Q: A lone tryptophan sits in the site on this target, a CDGSH-type iron-binding zinc finger protein from Nocardioides. Its sequence is: MSTPRPAGGRGEPAGAPSAEETGHPDVILCPGGPMLLRGDHVVTDEDGRRHRTTRPVSAVCRCGKSAIKPWCDGTHKVLPPQARP

The starting binder is an antibody Fv: VH: EVQLVESGGGLVQPGRSLRLSCAASGFTISSSNIHWVRQAPGKGLEWVSGIYTSGGATGYADSVKGRFTISRDNAKNSLYLQMNSLRAEDTALYYCAKDLLLGYVPDTDEAVWGQGTMVTVSS VL: DIQMTQSPSSVSASVGDRVTITCRATQGVYYELAWYQQKPGKAPKLLIYAAEFLESGVPSRFSGSGSGTDFTLTISSLQPEDFATYYCQQDYSVPLTFGGGTKVEIK

Structure prediction before any mutation:
Amino acid sequence: MSTPRPAGGRGEPAGAPSAEETGHPDVILCPGGPMLLRGDHVVTDEDGRRHRTTRPVSAVCRCGKSAIKPWCDGTHKVLPPQARP
Amino acid sequence: EVQLVESGGGLVQPGRSLRLSCAASGFTISSSNIHWVRQAPGKGLEWVSGIYTSGGATGYADSVKGRFTISRDNAKNSLYLQMNSLRAEDTALYYCAKDLLLGYVPDTDEAVWGQGTMVTVSS
Amino acid sequence: DIQMTQSPSSVSASVGDRVTITCRATQGVYYELAWYQQKPGKAPKLLIYAAEFLESGVPSRFSGSGSGTDFTLTISSLQPEDFATYYCQQDYSVPLTFGGGTKVEIK
Repeated sequence: MSTPRPAGGRGEPAGAPSAEETGHPDVILCPGGPMLLRGDHVVTDEDGRRHRTTRPVSAVCRCGKSAIKPWCDGTHKVLPPQARP
Repeated sequence: EVQLVESGGGLVQPGRSLRLSCAASGFTISSSNIHWVRQAPGKGLEWVSGIYTSGGATGYADSVKGRFTISRDNAKNSLYLQMNSLRAEDTALYYCAKDLLLGYVPDTDEAVWGQGTMVTVSS
Repeated sequence: DIQMTQSPSSVSASVGDRVTITCRATQGVYYELAWYQQKPGKAPKLLIYAAEFLESGVPSRFSGSGSGTDFTLTISSLQPEDFATYYCQQDYSVPLTFGGGTKVEIK
């Protein structure tokens, strides 16, 4: 199954408090994989530790198996399909 | 600072084995995803195998599954590719490459490739 | 397995020309697409990651776009040092796969 282009912003929506943009979205949930974050963020992990992003786009682990949580290290790609997020 | 140096290539007859090594410096090999990528003379790039940080999980291309085994030795900061039952179509320059999963590892070193080690499988 | 089809397989262009290389995946890979440059006798060098982001030290004449199945690498003003072969690579699923390559030749 091919996946469609991720939902991005649209042009300025009429009457909305904020406009939906037509560019790349700020957050993308990859099926079976990570959450992609665009921009600068501080992510607090389950232990309360704070982690700052350093790249224009960063990947947050959703499979629970990354060795570098909260970030994705690609481990989801080698898990059985039923163990993927 | 970050470097990968491949070794162990050579000329070998079909059906024989070789073990390739990749010595890492400037980073701890267990904290990165590391891969073998090969390139047959005059051809494109083909991913062969990868080893991932968590639990030593591994992946293989269908063309090498069952014949090649990727492993790492954290004490020597090195990655290995054991290649058994070699075939003529395995002839290629074999690269070791760090972090081929580039959009996902923030605050990591850049993608780094070694210089490659040549494997020639010929009668 | 996800197959990556690059086109064209080669292109000849003049210094200053705009060059566009396309890459199509047989399944959606979202933004999990990288572009590499490889010069003869050298290892590949990362240019673009996550479809559109320039790797550190890569000139701004390079840009990437696309998502899902269709991706484009653009060189806005070709320079003599851009003679090379360019590869796309998906990192969405194992096995990781590369496109067949596009050789860019300077007239």

How does it sit?

A: All structures and binding changes here are computed predictions, not observations. H: and L: mark the binder's heavy and light chains, numbered sequentially, and unprefixed residues are the target's. CDR-H3 reaches that tryptophan, W71, while light-chain carboxylates pair with R38, R55 and K77. Each trial is compared with the parent, the best design so far.

Q: Would you expect H:L102E to destabilise the complex?

A: No, predicted stability stays about the same. This CDR-H3 position trades a backbone hydrogen bond to R55 for a salt bridge with K77. The pose shifts and H:Y104 loses P34 and C72, perhaps cancelling any gain. The parent stands.

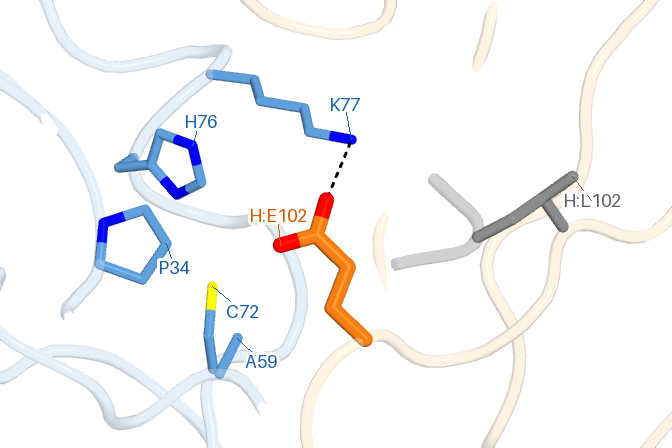
H:L102E near A59, C72 and K77, with the old side chain gray and overlaid on the new pose, the new one orange and target residues blue. Dashes in these pictures mark polar contacts in a single prediction; the description keeps to bonds found in a majority of the models.

Q: True or false: H:Y52F+L:D91Y would cost some binding.

A: False; predicted binding is retained, and the parent is unchanged. In CDR-H2, phenylalanine keeps V78 and adds G74. In CDR-L3, L:91 bonds to K77 through its backbone, which tyrosine can do as well as aspartate.

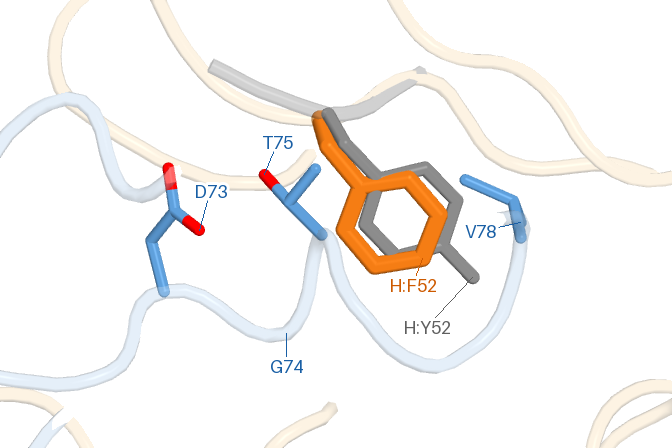
H:Y52F beside D73, G74, T75 and V78.

Q: What's the binding outcome of H:Y104N?

A: A predicted improvement, making this the parent. The tyrosine lay against P34, L36, A59 and C72. In a shifted pose, asparagine hydrogen-bonds to W71 and the R52 backbone and rests against T54, while H:L102 pairs backbones with A59. A small polar residue seems to let CDR-H3 settle differently.

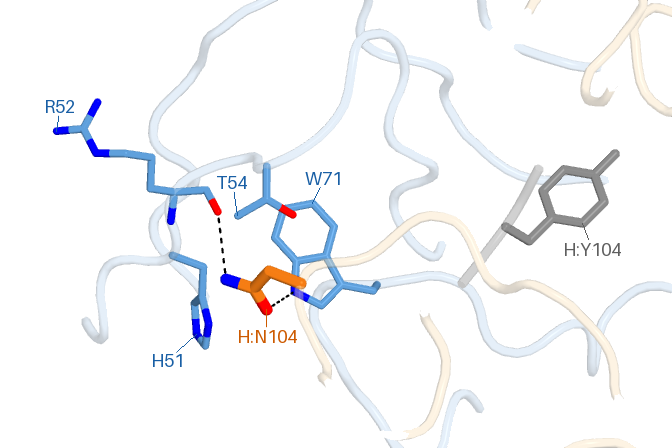
H:Y104N with R52, T54 and W71, the old binder overlaid on the new pose.

Q: Would you expect H:L102N to destabilise the complex?

A: Yes, it is likely destabilised, so leucine stays. Leucine now lies against R55, S58 and A59, whereas asparagine only touches A59 and loses the backbone bond. Glutamate was tolerated before the loop moved, so the preference may belong to this pose.

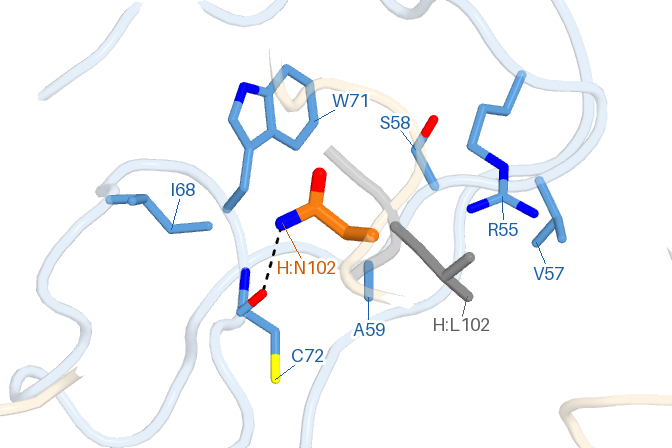
H:L102N near R55, S58 and A59.

Q: True or false: H:T108F would weaken binding.

A: False; it is predicted to hold level. Neither side chain at this CDR-H3 position makes lasting contact with the target, and threonine stays.

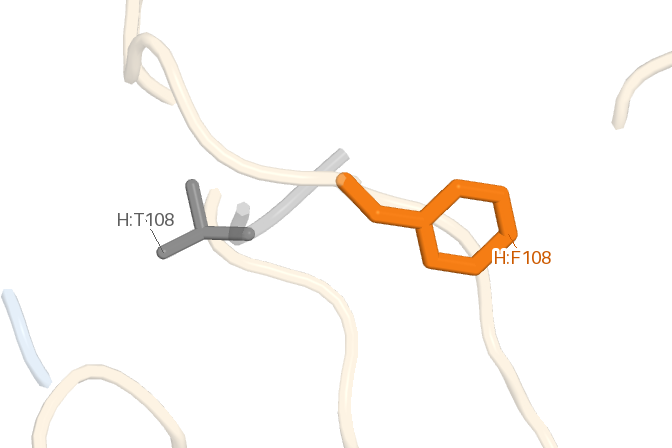
H:T108F, overlaid on the new pose, with no target residue near enough to draw.

Q: What comes of L:Y92W?

A: No meaningful predicted shift, so it is dropped. The CDR-L3 tyrosine hydrogen-bonds to the P31 backbone. Tryptophan instead covers C30 through G33 and H76, and its backbone bonds to R84. The extra surface may only repay the lost bond.

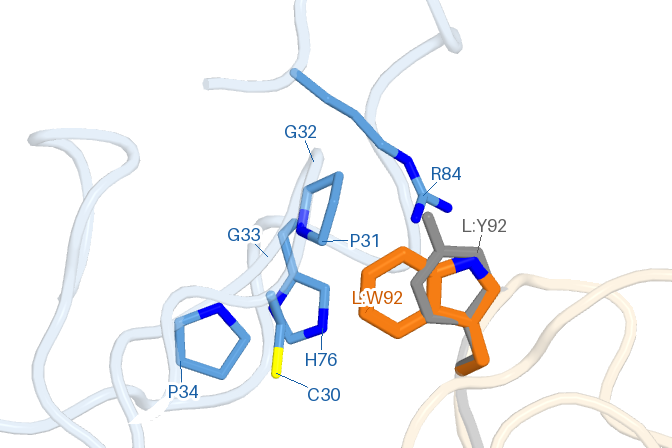
L:Y92W with C30 through P34, H76 and R84.

Q: Would you expect H:L100W+L:Y30W to destabilise the complex?

A: No, stability likely stays the same, and neither is kept. In CDR-H3, tryptophan only grazes R55, where leucine rested against it. In CDR-L1, one aromatic ring replaces another on P31.

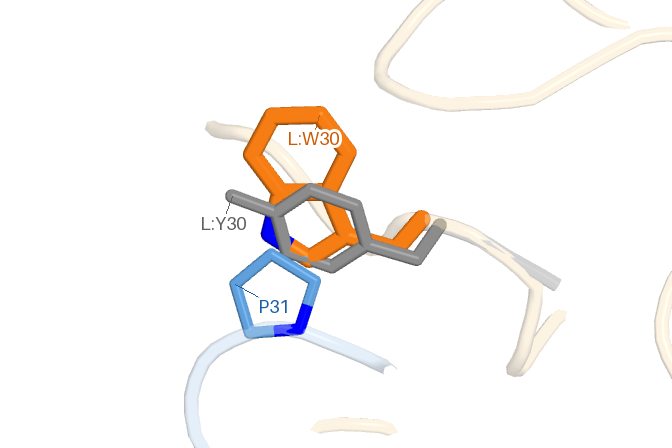
L:Y30W beside P31.

Q: True or false: H:T108P would cost some binding.

A: False; modelled binding is retained, with no change of parent. Proline also stays clear of the target, and the loop seems to tolerate its rigidity.

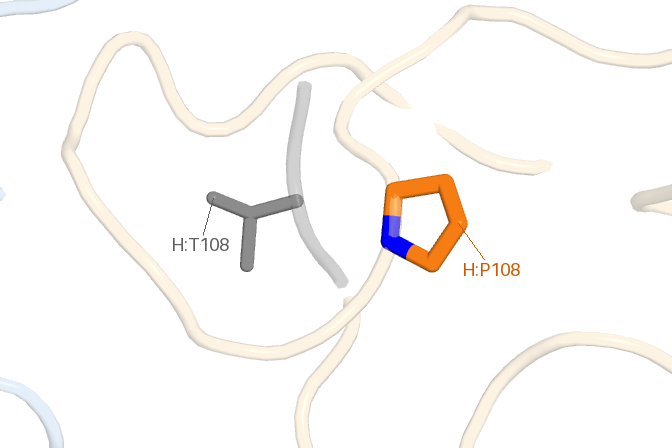
H:T108P, overlaid on the new pose, with no target residue in range.

Q: What's the outcome of H:L100Q+L:S93E?

A: No real change is predicted, and the parent stands. Glutamine lies against R55 as leucine did. In CDR-L3, a hydrogen bond to R84 becomes a salt bridge, but L:E32 loses its bond to H76, possibly an even trade.

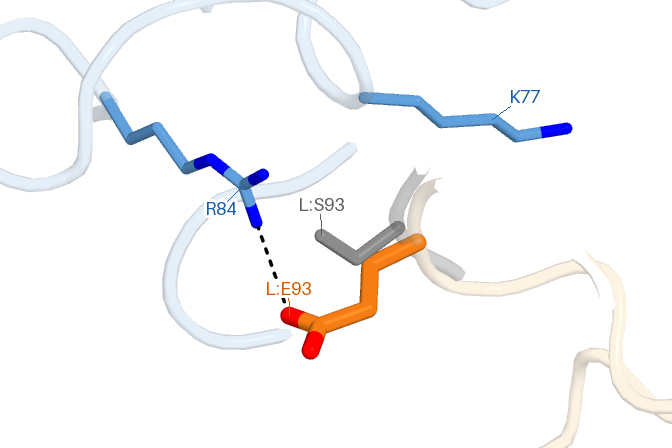
L:S93E with K77 and R84.

Q: Would you expect H:L100K to destabilise the complex?

A: No, the complex is likely stabilised, and this becomes the parent. Leucine touched R55, while lysine has no persistent target contact, so the contacts don't explain the gain.

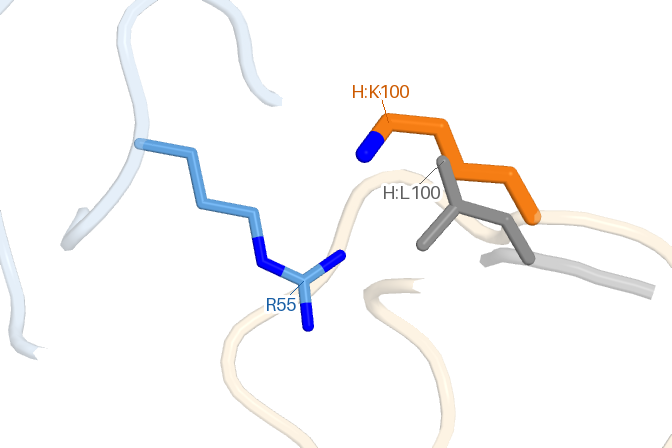
H:L100K near R55.

Q: True or false: H:T53I+H:A57R would cost some binding.

A: False; it gains predicted binding, and both CDR-H2 substitutions carry forward. Isoleucine gives up threonine's hydrogen bond to D73 and merely brushes A67 and D73. Arginine extends alanine's contact with V78 to T75 and L79, its long chain plausibly suiting that partly nonpolar patch. H:G103 also pairs backbones with C72, and H:K100 now lies near R55. Neither substitution can be credited alone.

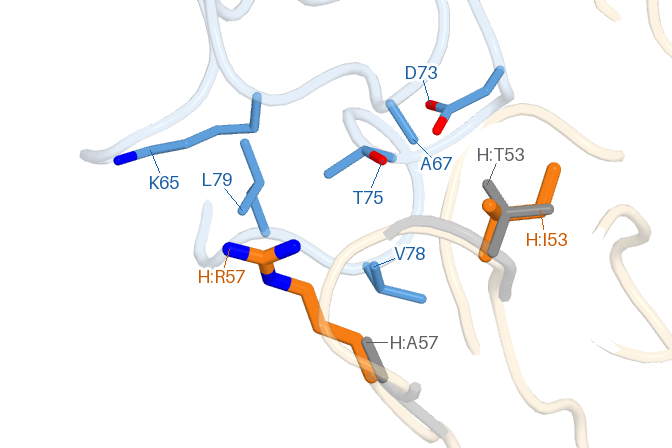
H:T53I+H:A57R with A67, D73, T75, V78 and L79.

Q: What does L:Y92D do to binding?

A: Little, by prediction, so tyrosine stays. Aspartate forms a salt bridge with R84 but gives up packing against it and the bond to P31. The L:E32 bridge to K77 and the L:S93 bond to R84 also go, which may offset the new pair.

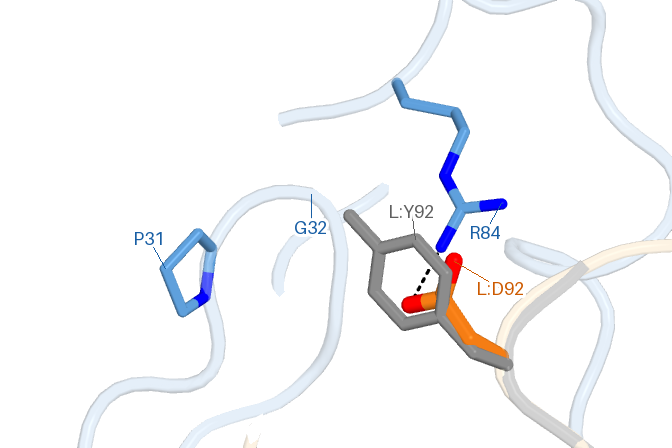
L:Y92D with P31, G32 and R84.

Q: Would you expect H:K100D to destabilise the complex?

A: Yes, the predicted loss is large, and lysine stays. Aspartate turns a like-charge approach to R55 into a salt bridge, which sounds favorable. But H:G103 loses its backbone bonds to R55 and C72, and H:Y52 leaves K77. The loop's shape may matter more than the charge pair.

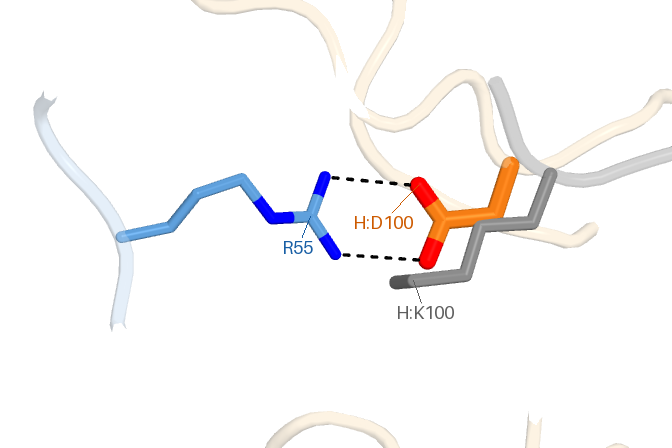
H:K100D beside R55.

Q: True or false: H:N104R+L:Y49H would cost some binding.

A: True, predicted binding falls, and both are dropped. Arginine has a backbone bond to T54 and touches I68, but loses asparagine's contacts with R52, T53 and W71. H:G103 again loses its backbone bonds. In the framework, histidine hardly reaches V57, which tyrosine covered. Either substitution could be responsible.

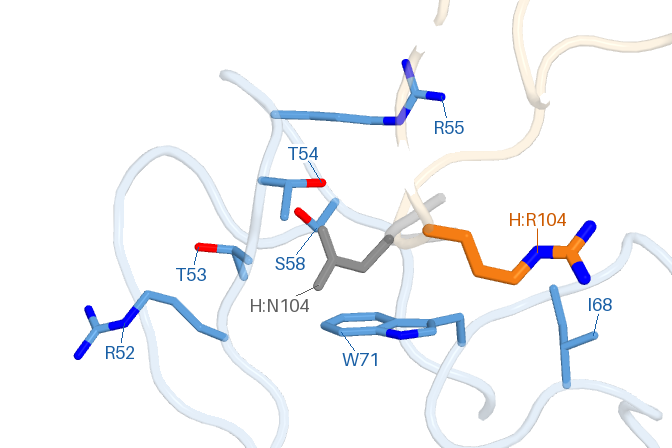
H:N104R near R52, T54, I68 and W71.

Q: What's the binding outcome of H:N33K?

A: A large predicted reduction, so asparagine stays. This CDR-H1 residue hydrogen-bonds to the D73 backbone. Lysine loses that bond and brings positive charge close to K77, while H:Y52, H:S54 and H:L101 lose contacts. Repulsion and added length probably both contribute.

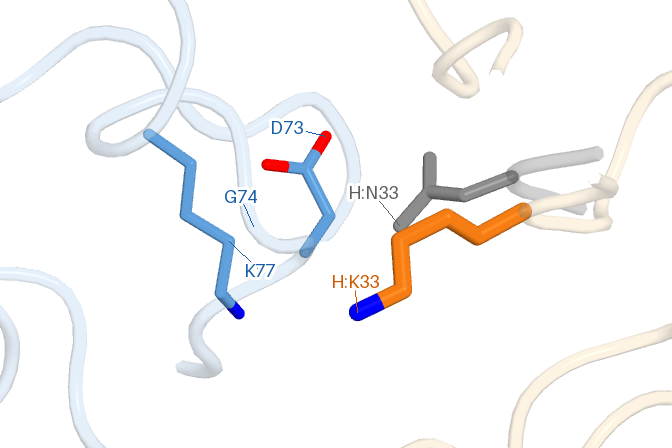
H:N33K with D73, G74 and K77.

Q: Would you expect H:N104Y+L:Y92E to destabilise the complex?

A: Yes, it is likely destabilised, and the parent stands. Tyrosine at H:104 only skims W71, without asparagine's bonds to R52 and T54. Glutamate bridges to R84 but loses the P31 bond. Earlier single substitutions make H:104 the likelier cause, though this pair cannot show it.

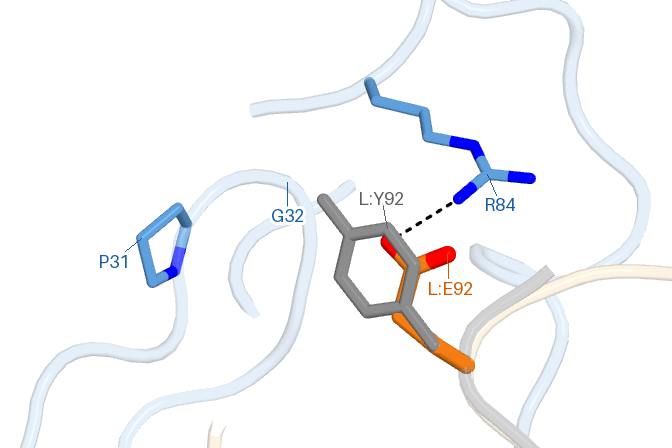
L:Y92E with P31, G32 and R84.

Q: Which design is best overall?

A: The one carrying H:T53I+H:A57R+H:L100K+H:Y104N. It is predicted to bind far better than the start, with moderate confidence in the modelled interface. Its sequence is: VH: EVQLVESGGGLVQPGRSLRLSCAASGFTISSSNIHWVRQAPGKGLEWVSGIYISGGRTGYADSVKGRFTISRDNAKNSLYLQMNSLRAEDTALYYCAKDKLLGNVPDTDEAVWGQGTMVTVSS VL: DIQMTQSPSSVSASVGDRVTITCRATQGVYYELAWYQQKPGKAPKLLIYAAEFLESGVPSRFSGSGSGTDFTLTISSLQPEDFATYYCQQDYSVPLTFGGGTKVEIK

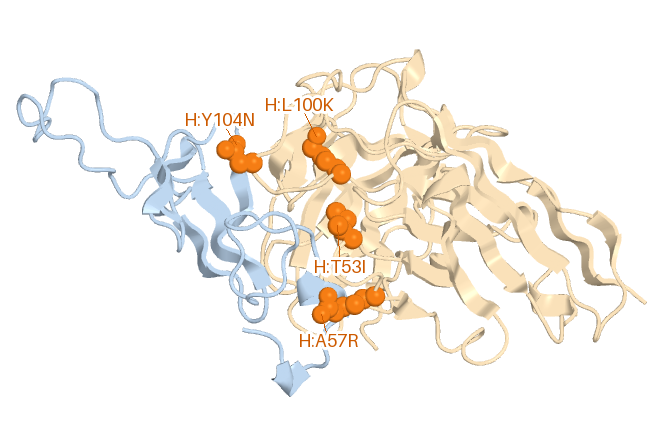
The final complex, target pale blue and binder pale orange, with changed side chains as orange spheres.

Q: What does this target want from a binder?

A: The predictions favor a CDR-H3 held by hydrogen bonds: small, polar asparagine at H:104 by R52, T54 and W71, leucine at H:102, and backbone bonds from H:101 through H:103 to R55, A59 and C72. Lysine is preferred at H:100, for unclear reasons. H:N33 bonds to the D73 backbone, and H:R57, favored together with H:I53, covers T75, V78 and L79.

In the modelled light chain, aromatics cover I28, P31 and V57, while L:E32 and L:D91 pair with K77 and L:E52 with R38. H:108 and L:92 tolerate variety.

The predictions argue against lysine at H:33, aspartate at H:100, asparagine at H:102 and probably bulk at H:104. Although the site is rich in positive charge, no substitution adding an acidic side chain improves predicted binding.